Antibody Fv design against nitrogen regulatory protein P-II

A lysine flanked by acidic side chains on a helix marks this site on nitrogen regulatory protein P-II from Bacillota. Nearby lie a second helix and a glycine-rich loop that runs into a strand. The structures and outcomes described here are all computed, and none has been tested in the laboratory.

Target sequence: MNIRAYIIWTHSKEWRAIKLLVLILKKVQRMDDIIKQLAEAGVKGGTILDGTGMAKSLVNMEELPIFDMLKALLADEEKEACKVMLFVLKQDQVQDAKTAIKEVIGDLTAPNTGIMFTVPIDDIEGLRG

Starting Fv, numbered sequentially along each chain: VH: QVQLQQWGAGLLKPSETLSLTCAVYGVPDSLYSWYWIRQPPGKGLEWIGEISSSGYTKYNPSLKSRVTISVDTSKNQFSLKLSSVTAADTAVYYCARNETSLRQFFIKKRDIWGQGTMVTVSS VL: DIQMTQSPSSLSASVGDRVTITCRASQSIFRFLNWYQQKPGKAPKLLIYAASNLLSGVPSRFSGSGSGTDFTLTISSLQPEDFATYYCQQRRYTPKTFGQGTKLEIK

Predicted starting complex, target first:
Amino acid sequence: MNIRAYIIWTHSKEWRAIKLLVLILKKVQRMDDIIKQLAEAGVKGGTILDGTGMAKSLVNMEELPIFDMLKALLADEEKEACKVMLFVLKQDQVQDAKTAIKEVIGDLTAPNTGIMFTVPIDDIEGLRG
Amino acid sequence: QVQLQQWGAGLLKPSETLSLTCAVYGVPDSLYSWYWIRQPPGKGLEWIGEISSSGYTKYNPSLKSRVTISVDTSKNQFSLKLSSVTAADTAVYYCARNETSLRQFFIKKRDIWGQGTMVTVSS
Amino acid sequence: DIQMTQSPSSLSASVGDRVTITCRASQSIFRFLNWYQQKPGKAPKLLIYAASNLLSGVPSRFSGSGSGTDFTLTISSLQPEDFATYYCQQRRYTPKTFGQGTKLEIK
């Protein structure tokens, strides 16, 4: 570990705010283009989750008759799968990442596009690539 | 390990259509954009256009009325057509492929170029 | 179109020198800026993307910095294989324009 880098890190704690950028993507066919554009913007990592997990879990509880009705209803709902895309960013990357996303899918106020927001991260531990 | 080869006719007369093809070999990534760049002799680089793995195209507005870019995914081939050529279209034409991978939370990029094709438009 | 202006257009330097090349965009391109190296008769090679990120396999003597309109490519200790023409390219707007190039020659 570089002592100089550690000292700079702790001294700049408030400036080094880490953000989780969350994109709930309805235009799932554009996901790959978003990943490519984020890579071009210098985003180095993230993860992608399927956005139907809770509803599918309820549909798969076949022990209760009401879930047969829910299963039929959800199957008729066009199975609007979404992707939940998560990116860990430094504060100074957030605007570049949002710009990259909007380059692909436009203004998120348009219908059936998605929702995007940031959440502060207080602490990070974990894997290195 | 991933390589591009490009080919096509290098000598054209005015008003003909330039047609170049590029193919990728090896183990290419599935997240990519193909693009064409040209360079007139002794001059700088000009971006012609690109197509993403999702099929979305972008063209240089100065060439848009004459240029078509297409992909044959079954053959991993990328093509350029430029109609109604003039001497101003004389250049080395490069195909390029930008690849992106997302594995275990990490995004990595790779940039791969063809060898270039000299295209001369004679009078 | 976004105009990309490189400075200098050419320079001479000796092996071991520190070299700095600048690139200025006619309007903000954030950090959407690539640097390429091109040797005579060869295709360009991407060195740096998003202003400061080295591509895998590019020597650590290359570095990039900047955002907005002003960008810099630095070679910390010039090697014989670094004599080439260097191009910046903005990728924020269509068409994705290149700078005019900077030719780096042996002094």

At the start, heavy-chain CDR-H1 and CDR-H2 meet the target's Lys36 and its neighbours Asp32 and Asp33. CDR-H3 follows the target's loop and strand from Lys44 to Ile48, while light-chain arginines pair with the target's Glu40, Asp92 and Glu103. Each variant is made from, and compared with, the best design so far, called the baseline.

Heavy-chain F105L lowers predicted affinity. In CDR-H3, Phe105 forms a backbone hydrogen bond with the target's Gly46 and rests against Thr47. Leucine keeps the bond but loses the Thr47 contact, and heavy-chain Phe106 leaves the target's Gly129. A broad aromatic ring probably covers this strand better than a smaller, branched side chain.

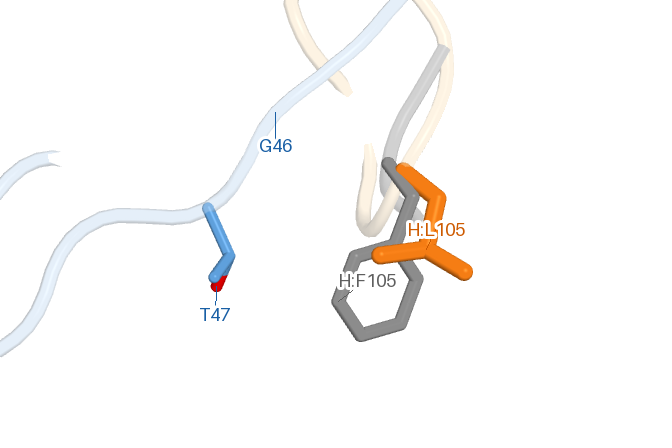
Heavy-chain F105L beside target Gly46 and Thr47, with the old side chain gray, the new one orange and target residues blue. These views use one predicted model apiece and draw its polar contacts as dashes; the discussion ignores those that don't recur across predictions.

With heavy-chain S52Y, predicted affinity is lower. Ser52 in CDR-H2 hydrogen-bonds to the target's Asp33, whereas the much longer tyrosine bonds to Gln37 instead. The target's Lys36 also loses its bonds to heavy-chain Tyr32 and Ser53, gaining one to heavy-chain Asn98. The ring may be too bulky for this close polar arrangement.

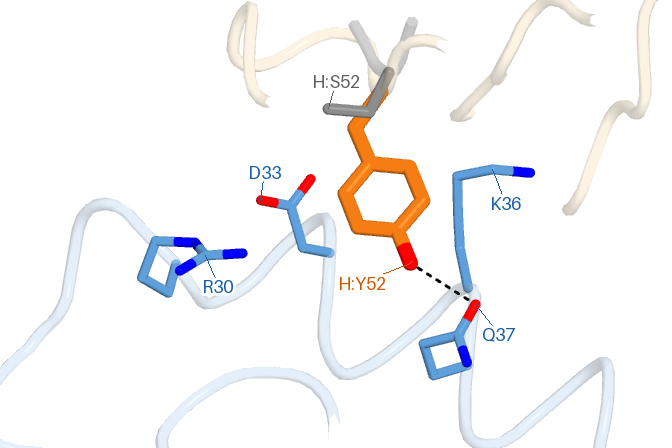
Heavy-chain S52Y with target Arg30, Asp33, Lys36 and Gln37.

Pairing heavy-chain S52L with heavy-chain Y56S gives lower predicted affinity. Leucine has no hydroxyl to offer the target's Asp33 and only grazes it, while serine at 56 gives up the tyrosine's contact with the target's Arg30. Target Lys36 changes partners just as it does with S52Y. That resemblance points toward position 52, although the two swaps cannot be separated here.

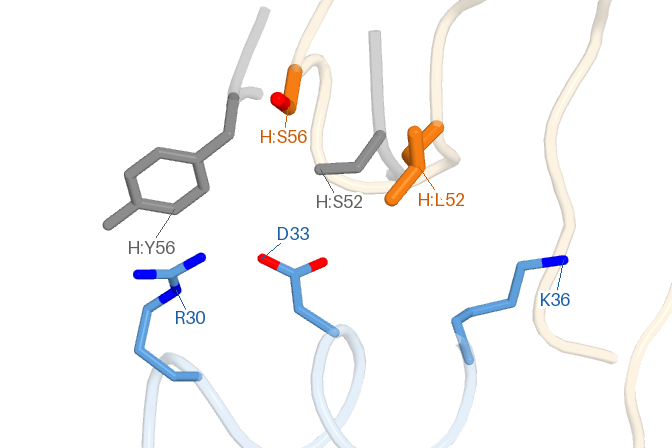
Heavy-chain S52L and Y56S with target Arg30, Asp33 and Lys36.

Heavy-chain T100V and K109F, both in CDR-H3, together raise predicted affinity. Thr100 only skims the helix, but valine, similar in shape and nonpolar, settles against the target's Lys36 and Ala39. Phe109 retains the lysine's contact with Ala39 and extends to Glu40. Heavy-chain Phe105 also spreads onto the target's Gly45, Gly46 and Val88, though heavy-chain Tyr32 loses its bond to Lys36. Better nonpolar cover of the helix is a plausible cause, with neither swap tested alone. Both enter the baseline.

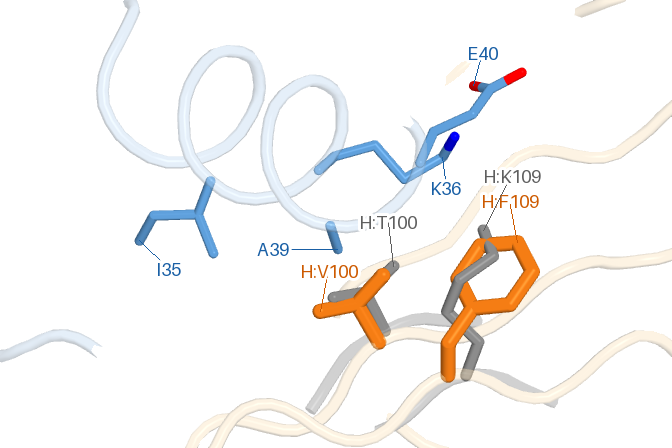
Heavy-chain T100V and K109F with target Ile35, Lys36, Ala39 and Glu40.

Predicted affinity falls with heavy-chain F109P. Proline makes no lasting contact where the phenyl ring lies over the target's Ala39 and Glu40. Heavy-chain Phe105 and Ile107 lose some of their packing too, so proline's constrained backbone may disturb the loop in addition to leaving the helix uncovered.

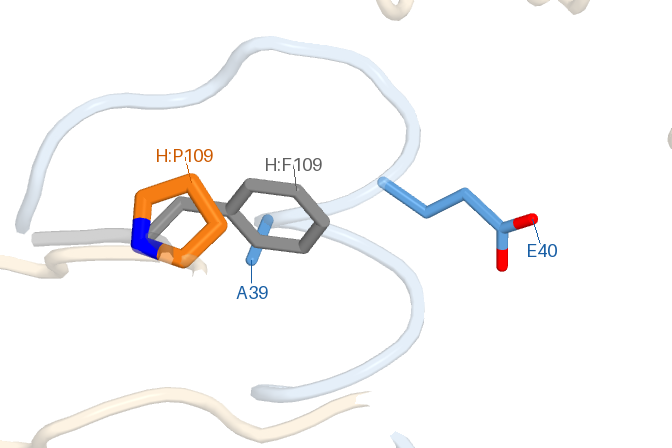
Heavy-chain F109P with target Ala39 and Glu40.

The heavy-chain S54K variant has lower predicted affinity. A lysine in CDR-H2 might seem a good match for the target's Asp32 and Asp33, but it merely brushes them and Gln29, and the serine's hydrogen bond to Asp33 disappears. Some CDR-H3 packing goes as well. A short, well-placed hydroxyl appears to be worth more here than an opposite charge on a long, flexible chain.

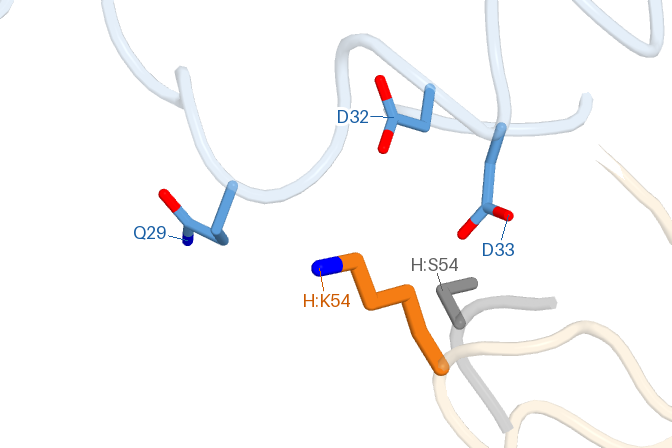
Heavy-chain S54K with target Gln29, Asp32 and Asp33.

Heavy-chain L31E makes predicted affinity much lower. Leu31 in CDR-H1 lies against the target's Asp32, Ile35 and Lys36. Glutamate keeps only Asp32 and brings a negative charge close to it. Repulsion and lost nonpolar contact are the likely costs, and new hydrogen bonds from heavy-chain Tyr35 to the target's Lys36 and Glu40 do not make up for them.

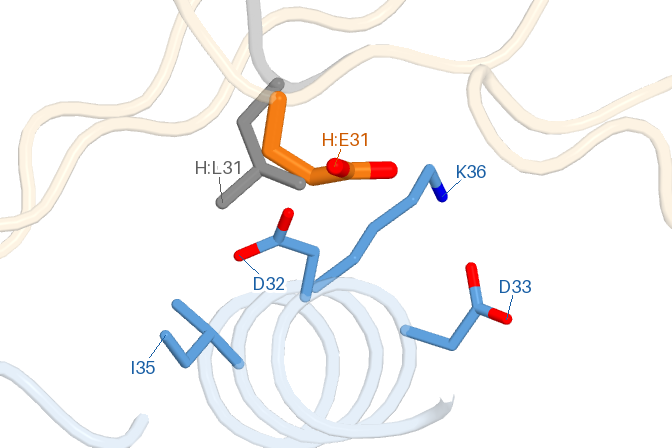
Heavy-chain L31E with target Asp32, Asp33, Ile35 and Lys36.

When heavy-chain Y32E is combined with light-chain N53G, predicted affinity is far lower. Position 32 in CDR-H1 has only a glancing contact with the target's Lys36, before and after. Glycine in CDR-L2 removes the asparagine's hydrogen bond and packing with the target's Lys44, and light-chain Tyr49 loses the target's Gly42. The looser hold on this loop may matter, as may an extra negative charge near an acidic helix, but their shares are unknown.

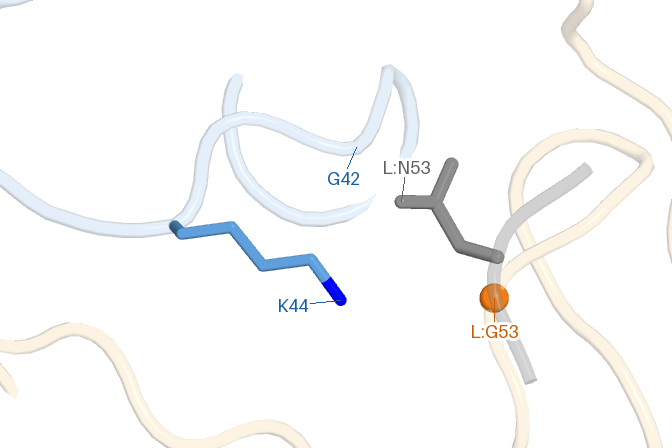
Light-chain N53G with target Gly42 and Lys44.

Heavy-chain Y56R leaves predicted affinity about the same. Like tyrosine, arginine lies alongside the target's Arg30, although it now brings like charges together. Arginines can stack against each other, and water may screen their charges, which could explain the tolerance. The baseline keeps Tyr56.

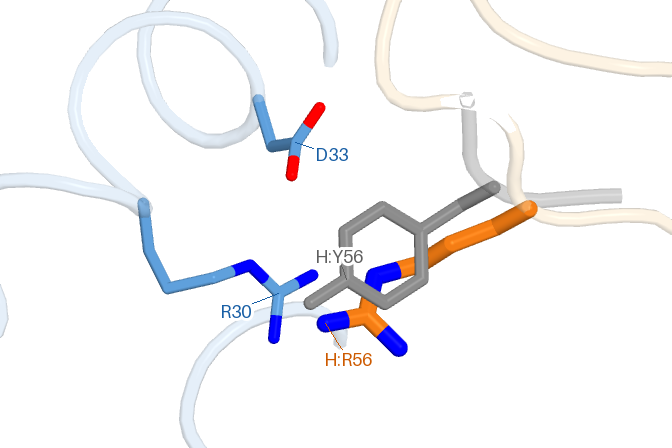
Heavy-chain Y56R with target Arg30 and Asp33.

Predicted affinity is essentially unchanged by heavy-chain F105W. Tryptophan preserves the backbone bond to the target's Gly46 and covers the same Gly45, Gly46, Thr47 and Val88. Taken with the leucine variant, this suggests that an aromatic face is useful but a larger one adds little. Phe105 stays.

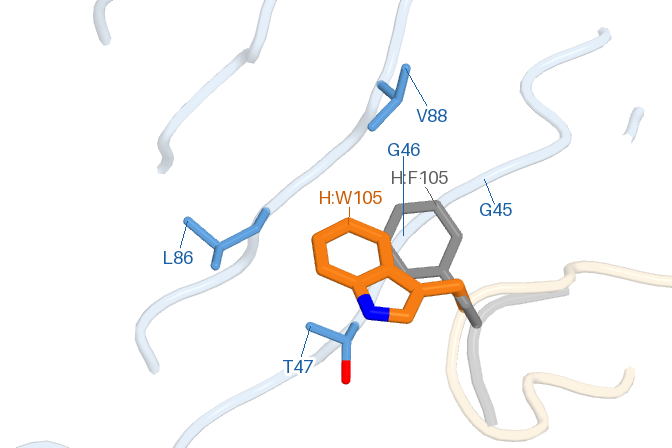
Heavy-chain F105W with target Gly45, Gly46, Thr47, Leu86 and Val88.

Light-chain F30L gives higher predicted affinity. In CDR-L1, Phe30 makes only faint contact with the target's Asp96 and Thr99, while leucine nestles against both and against Gln95. The smaller, branched side chain seems to fit this second helix more closely than a rigid ring. Elsewhere, light-chain Tyr49 gains a hydrogen bond to the target's Lys44 and heavy-chain Leu102 gains contact with Ile35, while heavy-chain Phe105 sheds some packing. Leu30 is carried forward.

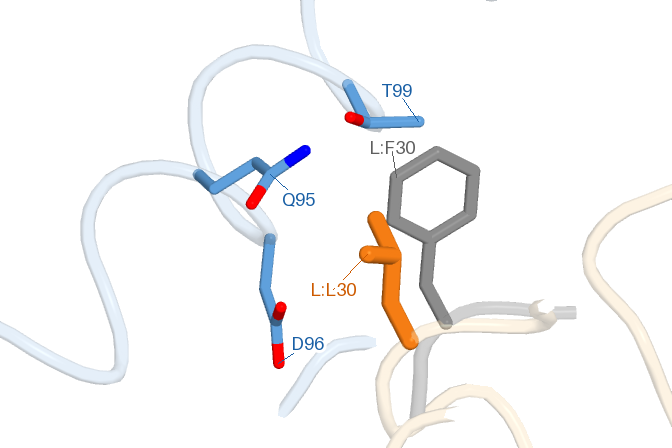
Light-chain F30L with target Gln95, Asp96 and Thr99.

Heavy-chain V100G plus light-chain N53W yields about the same predicted affinity. Glycine gives up most of the valine's contact with the target's Lys36 and Ala39. Tryptophan trades the asparagine's hydrogen bond to the target's Lys44 for packing against Gly42 and Lys44, and heavy-chain Phe105 recovers its wider footprint. Gains and losses may cancel, or both positions may be tolerant. Neither swap is kept.

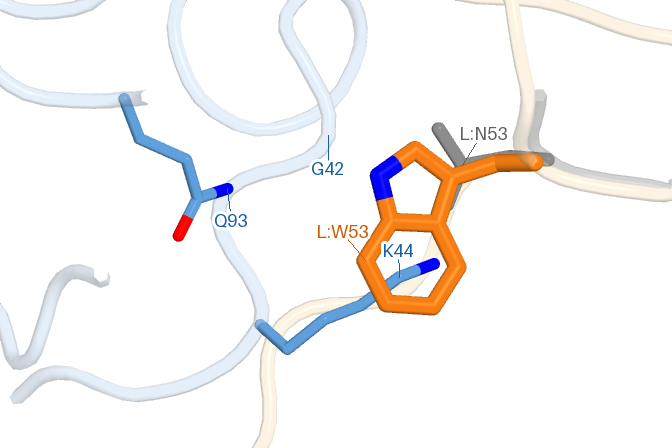
Light-chain N53W with target Gly42, Lys44 and Gln93.

Predicted affinity is higher with heavy-chain D111Q. Neither side chain at this CDR-H3 position has a persistent target contact, so direct contacts do not explain the gain. The target's Lys36 switches its hydrogen bonds from heavy-chain Ser33 and Asn98 to heavy-chain Tyr32 and Ser53. Heavy-chain Ile107 reaches the target's Phe87, while heavy-chain Leu102 leaves Ile35. Removing the charge may reshape the loop or ease repulsion from the acidic site. Gln111 joins the baseline.

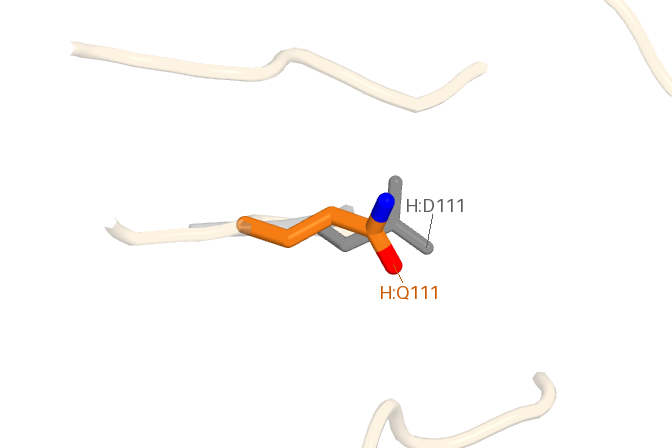
Heavy-chain D111Q, with no target residue near enough to be drawn.

Heavy-chain L31F together with light-chain A50L results in much lower predicted affinity. Phe31 touches the target's Asp32 and Ile35 but loses the leucine's contact with Lys36. Leu50 in CDR-L2 meets the target's Ala41, just as alanine does. Farther off, light-chain Leu30 loses the target's Gln95 and Asp96, and light-chain Arg31 loses its bond to the backbone of Asp92. Added bulk at either position could be shifting the Fv away from the second helix.

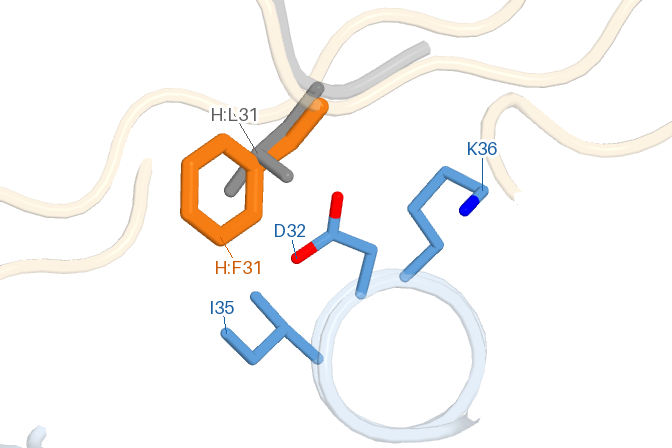
Heavy-chain L31F with target Asp32, Ile35 and Lys36.

Heavy-chain Y56F makes no real difference to predicted affinity. In this baseline the tyrosine only skirts the target's Arg30 and Asp33, and phenylalanine sits more firmly against Arg30. The hydroxyl seems dispensable, in keeping with the tolerance for arginine here. Tyr56 is retained.

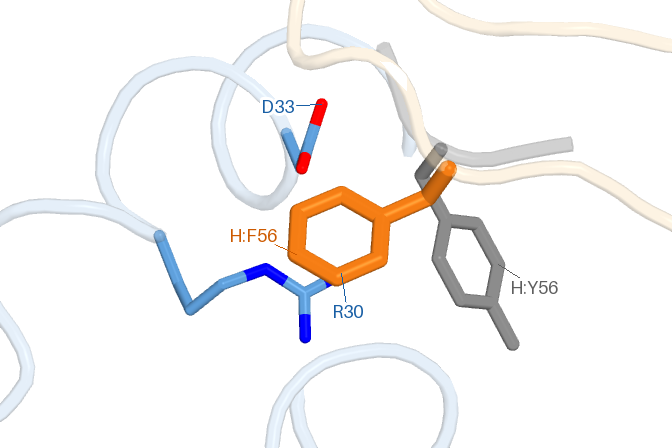
Heavy-chain Y56F with target Arg30 and Asp33.

Combining heavy-chain S52N and light-chain R92T lowers predicted affinity. Asparagine preserves the hydrogen bond to the target's Asp33, while threonine in CDR-L3 loses the arginine's light touch on the target's Thr99. Light-chain Arg31 also loses its salt bridge to the target's Asp92, and light-chain Leu30 slips off Gln95 and Asp96. These losses hint at a light-chain cause, but neither swap is isolated.

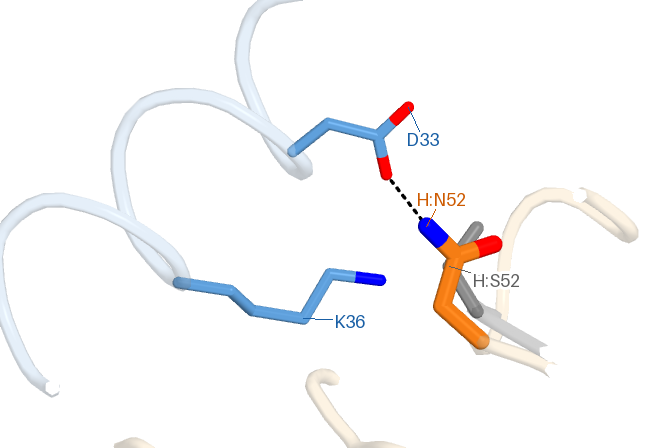
Heavy-chain S52N with target Asp33 and Lys36.

The best design overall carries heavy-chain T100V, K109F and D111Q with light-chain F30L. Its predicted affinity is much higher than that of the starting Fv, and its interface is modelled with confidence.

Final Fv: VH: QVQLQQWGAGLLKPSETLSLTCAVYGVPDSLYSWYWIRQPPGKGLEWIGEISSSGYTKYNPSLKSRVTISVDTSKNQFSLKLSSVTAADTAVYYCARNEVSLRQFFIKFRQIWGQGTMVTVSS VL: DIQMTQSPSSLSASVGDRVTITCRASQSILRFLNWYQQKPGKAPKLLIYAASNLLSGVPSRFSGSGSGTDFTLTISSLQPEDFATYYCQQRRYTPKTFGQGTKLEIK

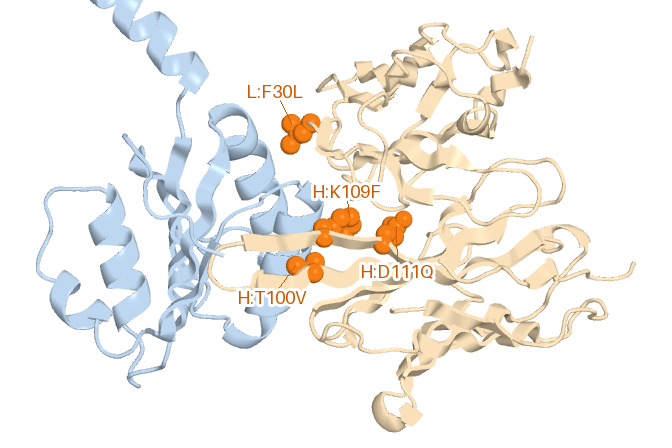
The whole final complex, with the target pale blue, the binder pale orange and side chains that differ from the start shown as orange spheres.

For this target, the predictions favor small polar side chains and compact nonpolar ones along the first helix. Serines at heavy-chain 52 and 54 bond to the target's Asp33, while heavy-chain Ser53 and the Tyr32 backbone hold Lys36, with heavy-chain Leu31 alongside. Heavy-chain Val100 and Phe109, favored as a pair, cover the target's Lys36, Ala39 and Glu40. The target's loop and strand take backbone bonds from heavy-chain Ile107 and an aromatic residue at 105, and neutral glutamine is preferred to aspartate at heavy-chain 111. On the second helix, leucine suits light-chain 30. Salt bridges complete the modelled interface, from light-chain Arg31 to the target's Asp92 and Asp96, light-chain Arg91 to Glu40, and heavy-chain Lys58 to Glu103. Heavy-chain 56 accepts tyrosine, phenylalanine or arginine.

The predictions weigh against an acid at heavy-chain 31, large side chains at heavy-chain 52 and 54, leucine at heavy-chain 105 and proline at heavy-chain 109. They also discourage, though only as pairs, added bulk at heavy-chain 31 and light-chain 50, glutamate at heavy-chain 32 with glycine at light-chain 53, and asparagine at heavy-chain 52 with threonine at light-chain 92.